# An antibody Fv against a PIN-family toxin

The target is a putative toxin-antitoxin system toxin component of the PIN family, from Cyanophyceae: MKFIIDTNVLVSAILKGREPREVIQFVVDSPNCEWVVSEEILAEYQDVLSRKKFKLTDEVRKEWLDIIDLVTTLVDVRVTIDYY

The starting antibody Fv: VH: QVQLVQSGAEVKKPGSSVKVSCKASGGIDRIFIVSWVRQAPGQGLEWMGWIIVYYGIPNYAQKFQGRVIITADESSNTAYMELNSLKSEDTAVYYCAKMSYFGGYRGYDNGGAYLDIWGQGTMVTVSS VL: DIVLTQTPLSLPVSLGDQASISCRSSQSVEDGKRGGDLHWYLQKPGQSPKLLIYKVSNRASGVPDRFSGSGSGTDFTLKISRVEAEDLGVYFCSQIQRYFIITFGAGTKLELK

Co-folded model of the target and the binder:
Amino acid sequence: MKFIIDTNVLVSAILKGREPREVIQFVVDSPNCEWVVSEEILAEYQDVLSRKKFKLTDEVRKEWLDIIDLVTTLVDVRVTIDYY
Amino acid sequence: QVQLVQSGAEVKKPGSSVKVSCKASGGIDRIFIVSWVRQAPGQGLEWMGWIIVYYGIPNYAQKFQGRVIITADESSNTAYMELNSLKSEDTAVYYCAKMSYFGGYRGYDNGGAYLDIWGQGTMVTVSS
Amino acid sequence: DIVLTQTPLSLPVSLGDQASISCRSSQSVEDGKRGGDLHWYLQKPGQSPKLLIYKVSNRASGVPDRFSGSGSGTDFTLKISRVEAEDLGVYFCSQIQRYFIITFGAGTKLELK
């Protein structure tokens, strides 16, 4: 199953205390589930996570962006997927 | 620069276990991934698994699932590989290697992952 | 899983020769993108493997420009324009799949005639 995470959902989860460990563990434990991104979605993640109003430290932002690179699959546009 | 130093050579009997350590020196961040790769005498390289040291989360090659245990001690920046139920075919040099991961967002050429820093290797000999 | 097939398995040369080593993957390898992950390692006798070329064509730090990598899709090539004694050893291609599953080719031994 392939899924996309909306950027606002991702940011909200991070601000509510979602930890990178939980995402990594899910990906390792769920080989049949695939978090997919496009180049446009990746760029949006980076832009939104850099906004001052969220007050993310450089360390936290870098950690999340590195994890997103680690666990996501880059796909072409027009993939039909479930949103979370 | 990160350096990886492995524990010394070991001689083991069939049916026993071995635990090899890999200590990282230098600065490491939270996405510090150590892979384990072995090489039997005169043979090629065989990936066994990796661990994200900070989180203690391993992933295993299918061939080794159930026989290998990869762990880490984040406080000492040390990864461990334990191989159980040793057979003579497990005689090999065991390497740890750091996976370098560059943020290749949006297709930048420098994005990707590869093994750029290798430990010195640990010879494990399994003989009766 | 992806299988990497190297040819030849042994490549005898004279110093100064041009050398060419092939790596063919069972599945397409993304070129120049995140996860474009075909790499080359050199292992000299008695040493750990060392990164030589990453992401198809990028030389690792300190690697002389006589080494070049090329290819796309399933077919990849490492070339040495002028073999020197320090280039002798075993060359491995490698690629990394999703979740950093790593595979290696069987190796190509570059040796003197």

The site spans two target helices, one carrying R21, I24 and V28 and the other E63, I67, D69 and L70, with a strand at C33 and E34. Antibody residues are marked heavy or light and numbered sequentially along each chain; unmarked residues are the target's.

Every structure and binding outcome here is computed, not measured. Each mutant is built on the baseline, the best design so far.

## The CDR loops and the two helices

Heavy Y55 lies against P20, R21, I24 and I67 and hydrogen-bonds to R21 and E63, while heavy Y54 grazes R21. Light Y99 contacts V27 and the C33 backbone. Does heavy Y54R/Y55L with light Y99D make a better or worse binder?

A worse one, by prediction. No reliable pose emerges, though losing two well-connected tyrosines is a plausible cause.

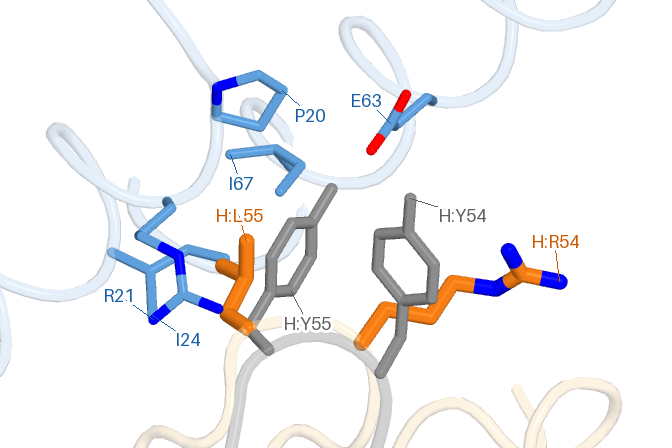
Heavy Y54R/Y55L overlaid near P20, R21, I24, E63 and I67, with old side chains gray, new ones orange and target residues blue. The close-ups each come from a single predicted structure, whose polar contacts are dashed; a bond that most other predictions lack is treated as absent in the text.

Heavy Y54 skims R21, heavy N59 skims V28, and light R34 just reaches D69 and L74. Does heavy Y54F/N59D with light R34K reduce binding?

No, predicted binding holds. Heavy F54 finds no steady partner, heavy D59 rests on V28 and light K34 on L74. These marginal contacts seem tolerant of conservative edits.

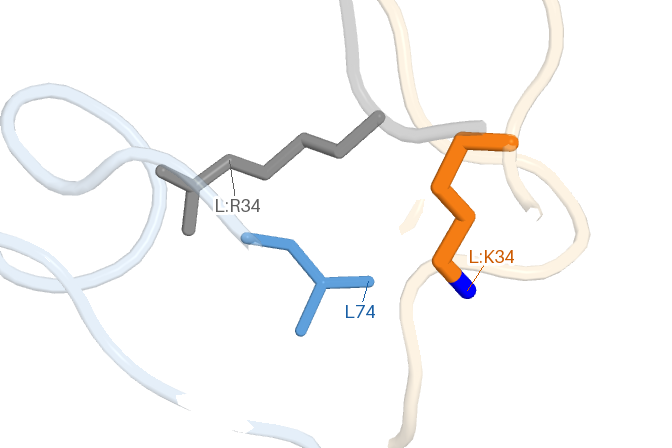
Light R34K beside L74.

Heavy Y101 rests on D69 and L70 and hydrogen-bonds to their backbone; heavy Y105 lies on L65 and D69. Which binds more strongly, heavy Y101W/Y105R or the baseline?

Neither; they look equivalent in the model. Heavy R105 forms salt bridges with D66 and D69, but heavy W101 only brushes D69 and heavy Y55 leaves I67. Gains and losses may cancel.

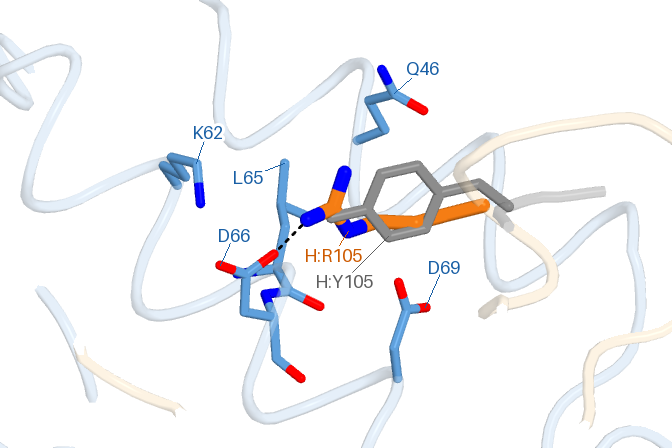
Heavy Y105R among L65, D66 and D69.

Heavy I57 sits against R21, I24 and Q25, and heavy Y54 grazes R21. Is heavy Y54W/I57V a tighter or looser binder?

Much looser, as predicted, with no dependable pose. The bulky tryptophan may crowd the loop, but neither edit is tested alone.

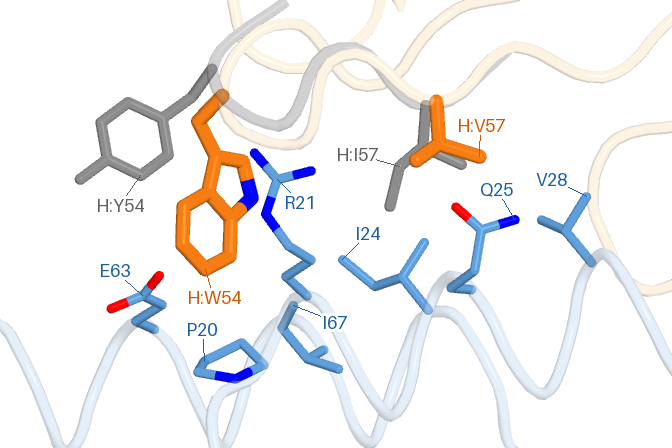
Heavy Y54W/I57V overlaid near R21, I24 and Q25.

Heavy Y55 bridges both helices, and light F100 rests on L70. Does heavy Y55M with light F100Y improve binding?

No, computed binding declines. The pose shifts: heavy M55 meets A13, R21 and W64, light Y100 moves to V71, and heavy I52 leaves I24. Methionine cannot make the tyrosine's hydrogen bond to E63, which may help hold the antibody in place.

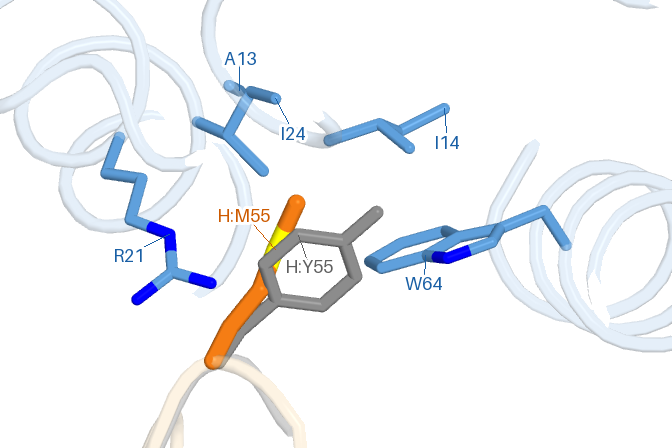
Heavy Y55M near A13, R21 and W64.

## The helix face and the adjoining strand

Heavy I57 covers R21, I24 and Q25, light R34 skims D69 and L74, and light F100 contacts L70. How does heavy I57Q with light R34K/F100M alter recognition?

Predicted recognition worsens, and the pose is uncertain. Light R34K was tolerated earlier, so suspicion falls on the polar glutamine facing I24 or on the lost ring.

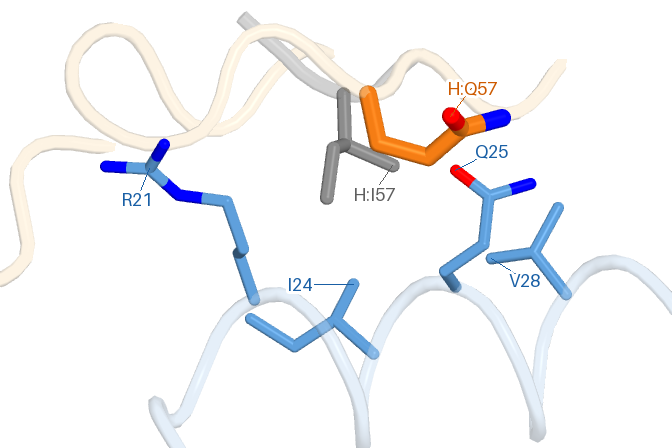
Heavy I57Q beside R21, I24, Q25 and V28.

Heavy D29 has no steady partner, while light F100 leans on L70. Is heavy D29Q with light F100W a better or worse binder?

Neither; it stays comparable in the prediction. Neither new residue holds a target contact, suggesting that this particular contact with L70 is dispensable.

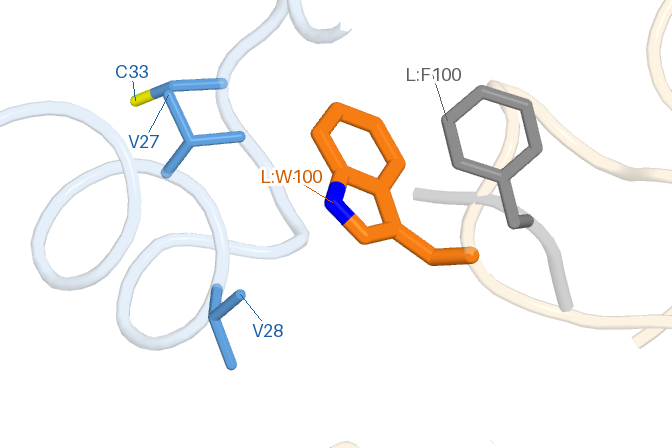
Light F100W near V27, V28 and C33.

Light R98 forms a salt bridge with E34 and a hydrogen bond with T73; light Y99 contacts V27 and C33. Does light R98P/Y99Q reduce binding?

No, modelled binding holds. Light P98 only skims E34 and T73, and light Q99 skims P31, while heavy I31 gains D66. The original strand contacts appear nonessential here.

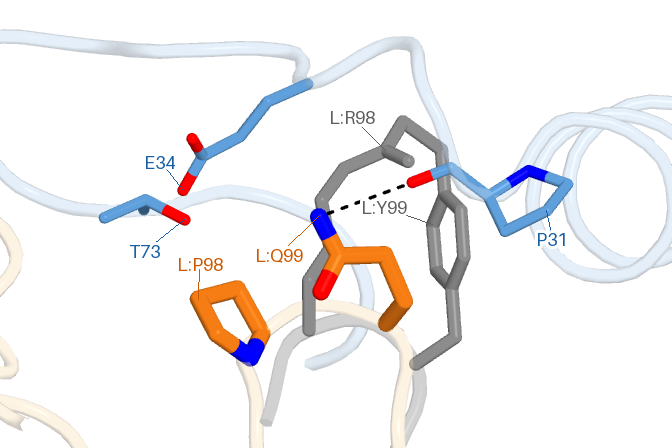
Light R98P/Y99Q near P31, E34 and T73.

Heavy R30 pairs with E59 and E63, heavy I57 contacts R21, I24 and Q25, and heavy Y105 lies on L65 and D69. Which binds more strongly, heavy R30K/I57V/Y105R or the baseline?

The mutant is predicted stronger and becomes the baseline. Heavy K30 keeps the E63 salt bridge, heavy V57 covers I24, Q25 and V28, and heavy R105 merely grazes Q46 and L65. Light G32 and light K33 also engage L74. The smaller valine may seat the loop better, although the credit cannot be divided. Its success makes heavy Y54W the likelier cause of the earlier loss.

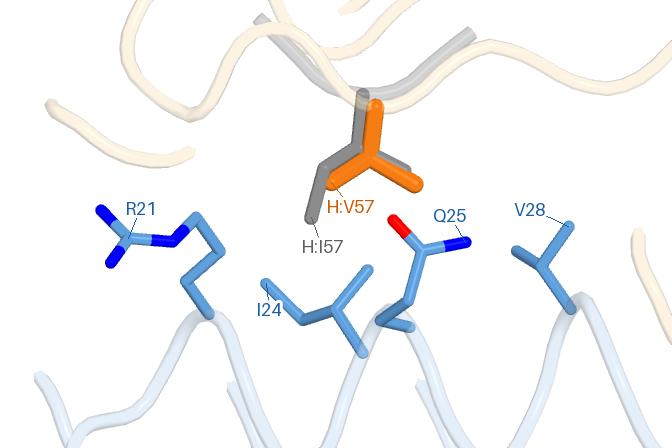
Heavy I57V against R21, I24, Q25 and V28.

Heavy I31 rests on I67, and light Y99 on V27 with a hydrogen bond to C33. Is heavy I31Q with light Y99E a tighter or looser binder?

Looser, according to the model. Heavy Q31 hydrogen-bonds to D66, but light E99 only brushes L70, the pose shifts, and light G32 loses L74. Both mutants with an acid at light 99 fare worse, perhaps because the charge suits neither greasy V27 nor nearby E34.

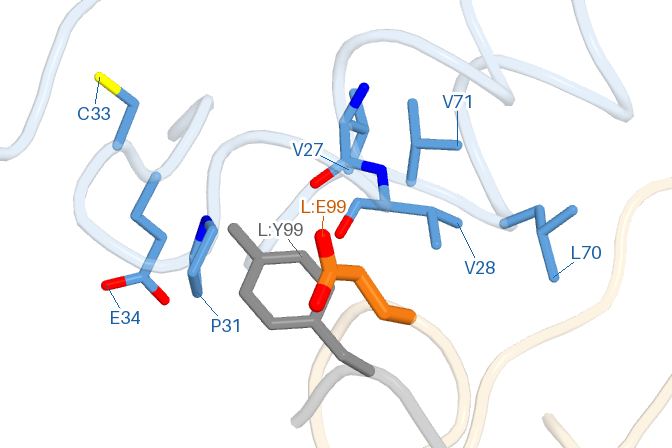
Light Y99E near V27, C33, E34 and L70.

Heavy Y101 now just grazes D69, while light Y99 still holds V27 and C33. Does heavy Y101W with light Y99L improve binding?

Yes, predicted binding improves, and both edits carry forward. Heavy W101 lies on D69 and L70, light L99 nestles against V27 and P31, and light R98 gains a hydrogen bond to the P31 backbone. Both new side chains plausibly suit these partly nonpolar surfaces.

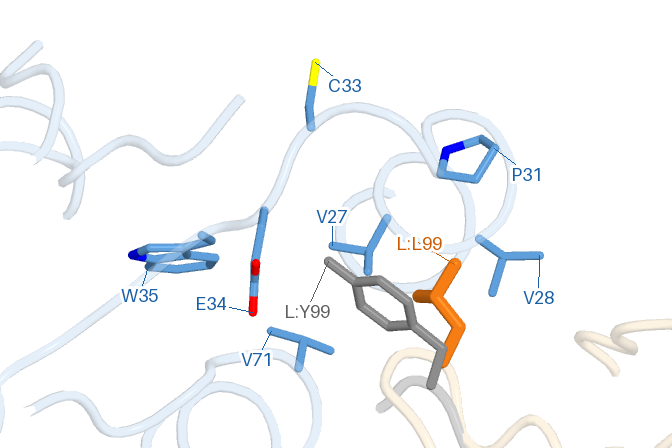
Light Y99L beside V27, P31 and C33.

## Around V28, L70 and the acidic patch

Heavy I33 skims L70, and light R34 now hydrogen-bonds to the backbone of D69 and T72. How does heavy I33S with light R34Y alter recognition?

Computed recognition worsens sharply, leaving no trustworthy pose. Tyrosine probably cannot reproduce arginine's backbone bonds, and serine removes nonpolar bulk near L70; either could matter.

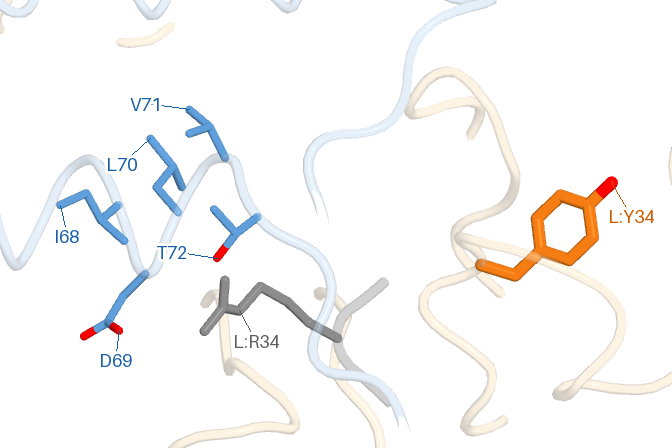
Light R34Y overlaid near D69, L70 and T72.

Heavy Y54 grazes E63, heavy V57 contacts R21, I24 and Q25, and light R98 rests on E34 while bonding to the P31 and C33 backbone. Does heavy Y54F/V57I with light R98L make a better or worse binder?

A far worse one, by prediction, with no settled pose. Reversing the valine edit or losing the arginine's bonds could contribute. Yet heavy Y54F and light R98P were each tolerated before, so the contacts do not fully explain the drop.

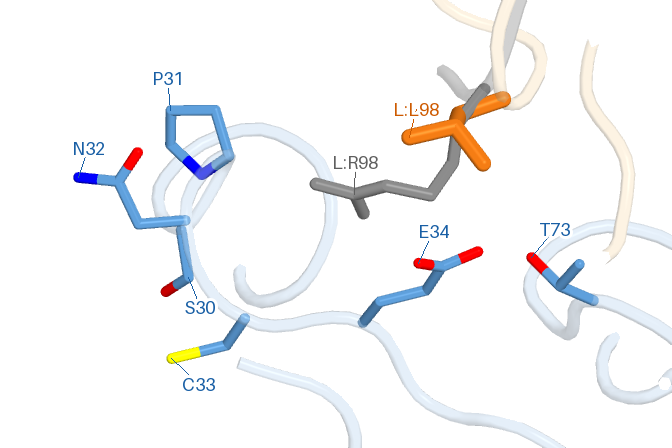
Light R98L overlaid near P31, C33 and E34.

Heavy W50 presses on V28, and heavy I33 skims L70. Does heavy I33T/W50F reduce binding?

Yes, predicted binding falls steeply, and no pose is convincing. Both edits shrink hydrophobic side chains, which may leave gaps at V28 and L70 or undermine the loops.

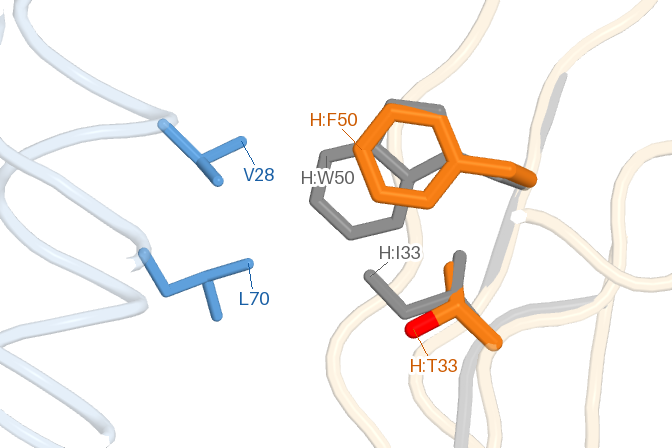
Heavy I33T/W50F overlaid near V28 and L70.

Heavy Y55 covers P20, R21, I24 and I67 and hydrogen-bonds to E63; heavy P58 grazes V28. Which binds more strongly, heavy Y55D/P58A or the baseline?

The baseline, by a wide predicted margin. Heavy A58 still grazes V28, but heavy D55 retains only R21, and heavy K30, heavy I31 and heavy W101 each lose a contact. Aspartate seems too short and polar to span the helices.

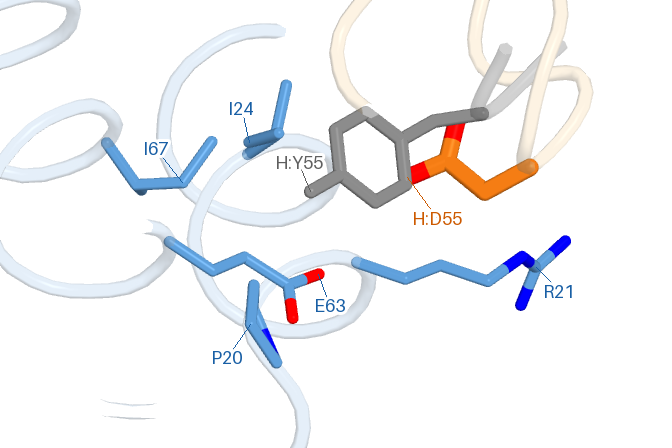
Heavy Y55D among P20, R21, I24, E63 and I67.

Heavy W50 contacts V28, while heavy R105 now lies on L65 and forms salt bridges with D66 and D69. Is heavy W50K/R105K a tighter or looser binder?

It is expected to be far looser, and no clear pose forms. Heavy R105K preserves the charge, so replacing a large ring with a charged group beside V28 is the stronger suspect.

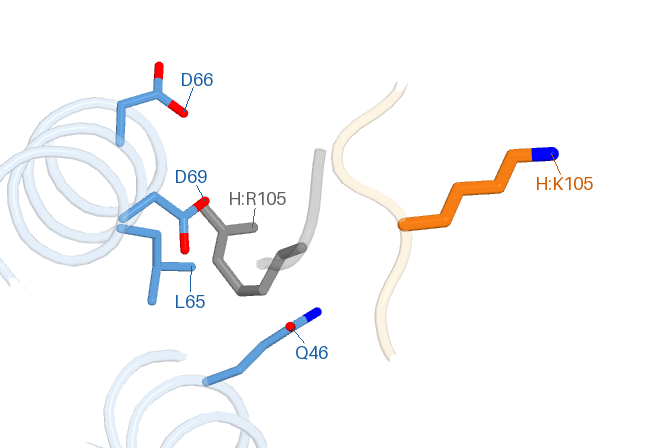
Heavy R105K overlaid near L65, D66 and D69.

Heavy I31 rests on I67 and L70, and heavy Y114 has no steady target contact. Does heavy I31T/Y114G improve binding?

Yes, modelled binding improves, and both edits are kept. Heavy T31 settles against D66, heavy G114 stays out of contact, and heavy W101 and heavy R105 each give up a contact. The contacts do not explain the gain; glycine might let CDR-H3 adjust.

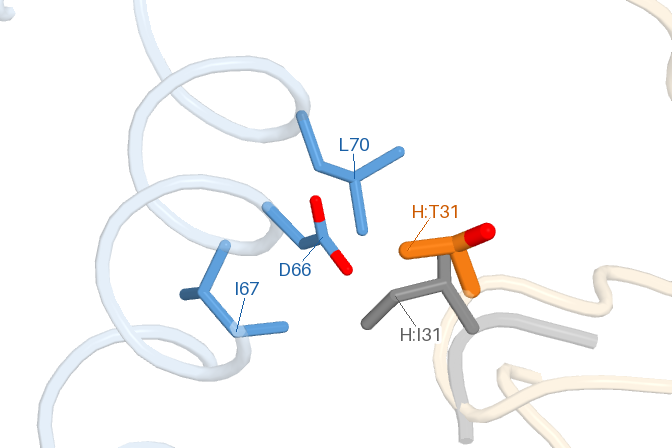
Heavy I31T beside D66, I67 and L70.

## What the target wants

The best design carries heavy R30K/I31T/I57V/Y101W/Y105R/Y114G and light Y99L. It is predicted to bind far better than the start, with a confidently modelled interface.

Its sequence: VH: QVQLVQSGAEVKKPGSSVKVSCKASGGIDKTFIVSWVRQAPGQGLEWMGWIIVYYGVPNYAQKFQGRVIITADESSNTAYMELNSLKSEDTAVYYCAKMSWFGGRRGYDNGGAGLDIWGQGTMVTVSS VL: DIVLTQTPLSLPVSLGDQASISCRSSQSVEDGKRGGDLHWYLQKPGQSPKLLIYKVSNRASGVPDRFSGSGSGTDFTLKISRVEAEDLGVYFCSQIQRLFIITFGAGTKLELK

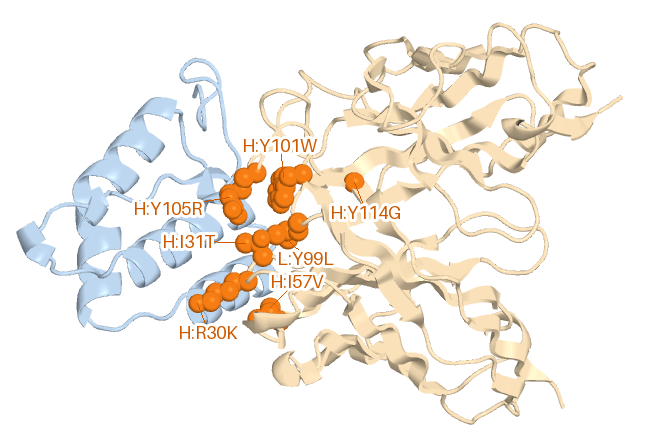
The final complex, with the target pale blue, the antibody pale orange and changed side chains as orange spheres.

The predictions favor tyrosine at heavy 55, spanning P20, R21, I24 and I67 and bonding to E63. Around it they favor nonpolar cover: heavy V57 on I24, heavy W50 on V28, heavy I33 and heavy W101 on L70, and light L99 on P31. Basic side chains suit the rim, with heavy K30 at E63, light R98 at E34 and light R34 at the T72 backbone. Small, polar heavy T31 fits beside D66.

They disfavor replacing heavy Y55, shrinking heavy W50 or heavy I33, glutamine at heavy 57, and acids at light 99. Because every mutant combines edits, these preferences remain inferences, firmest where several substitutions agree.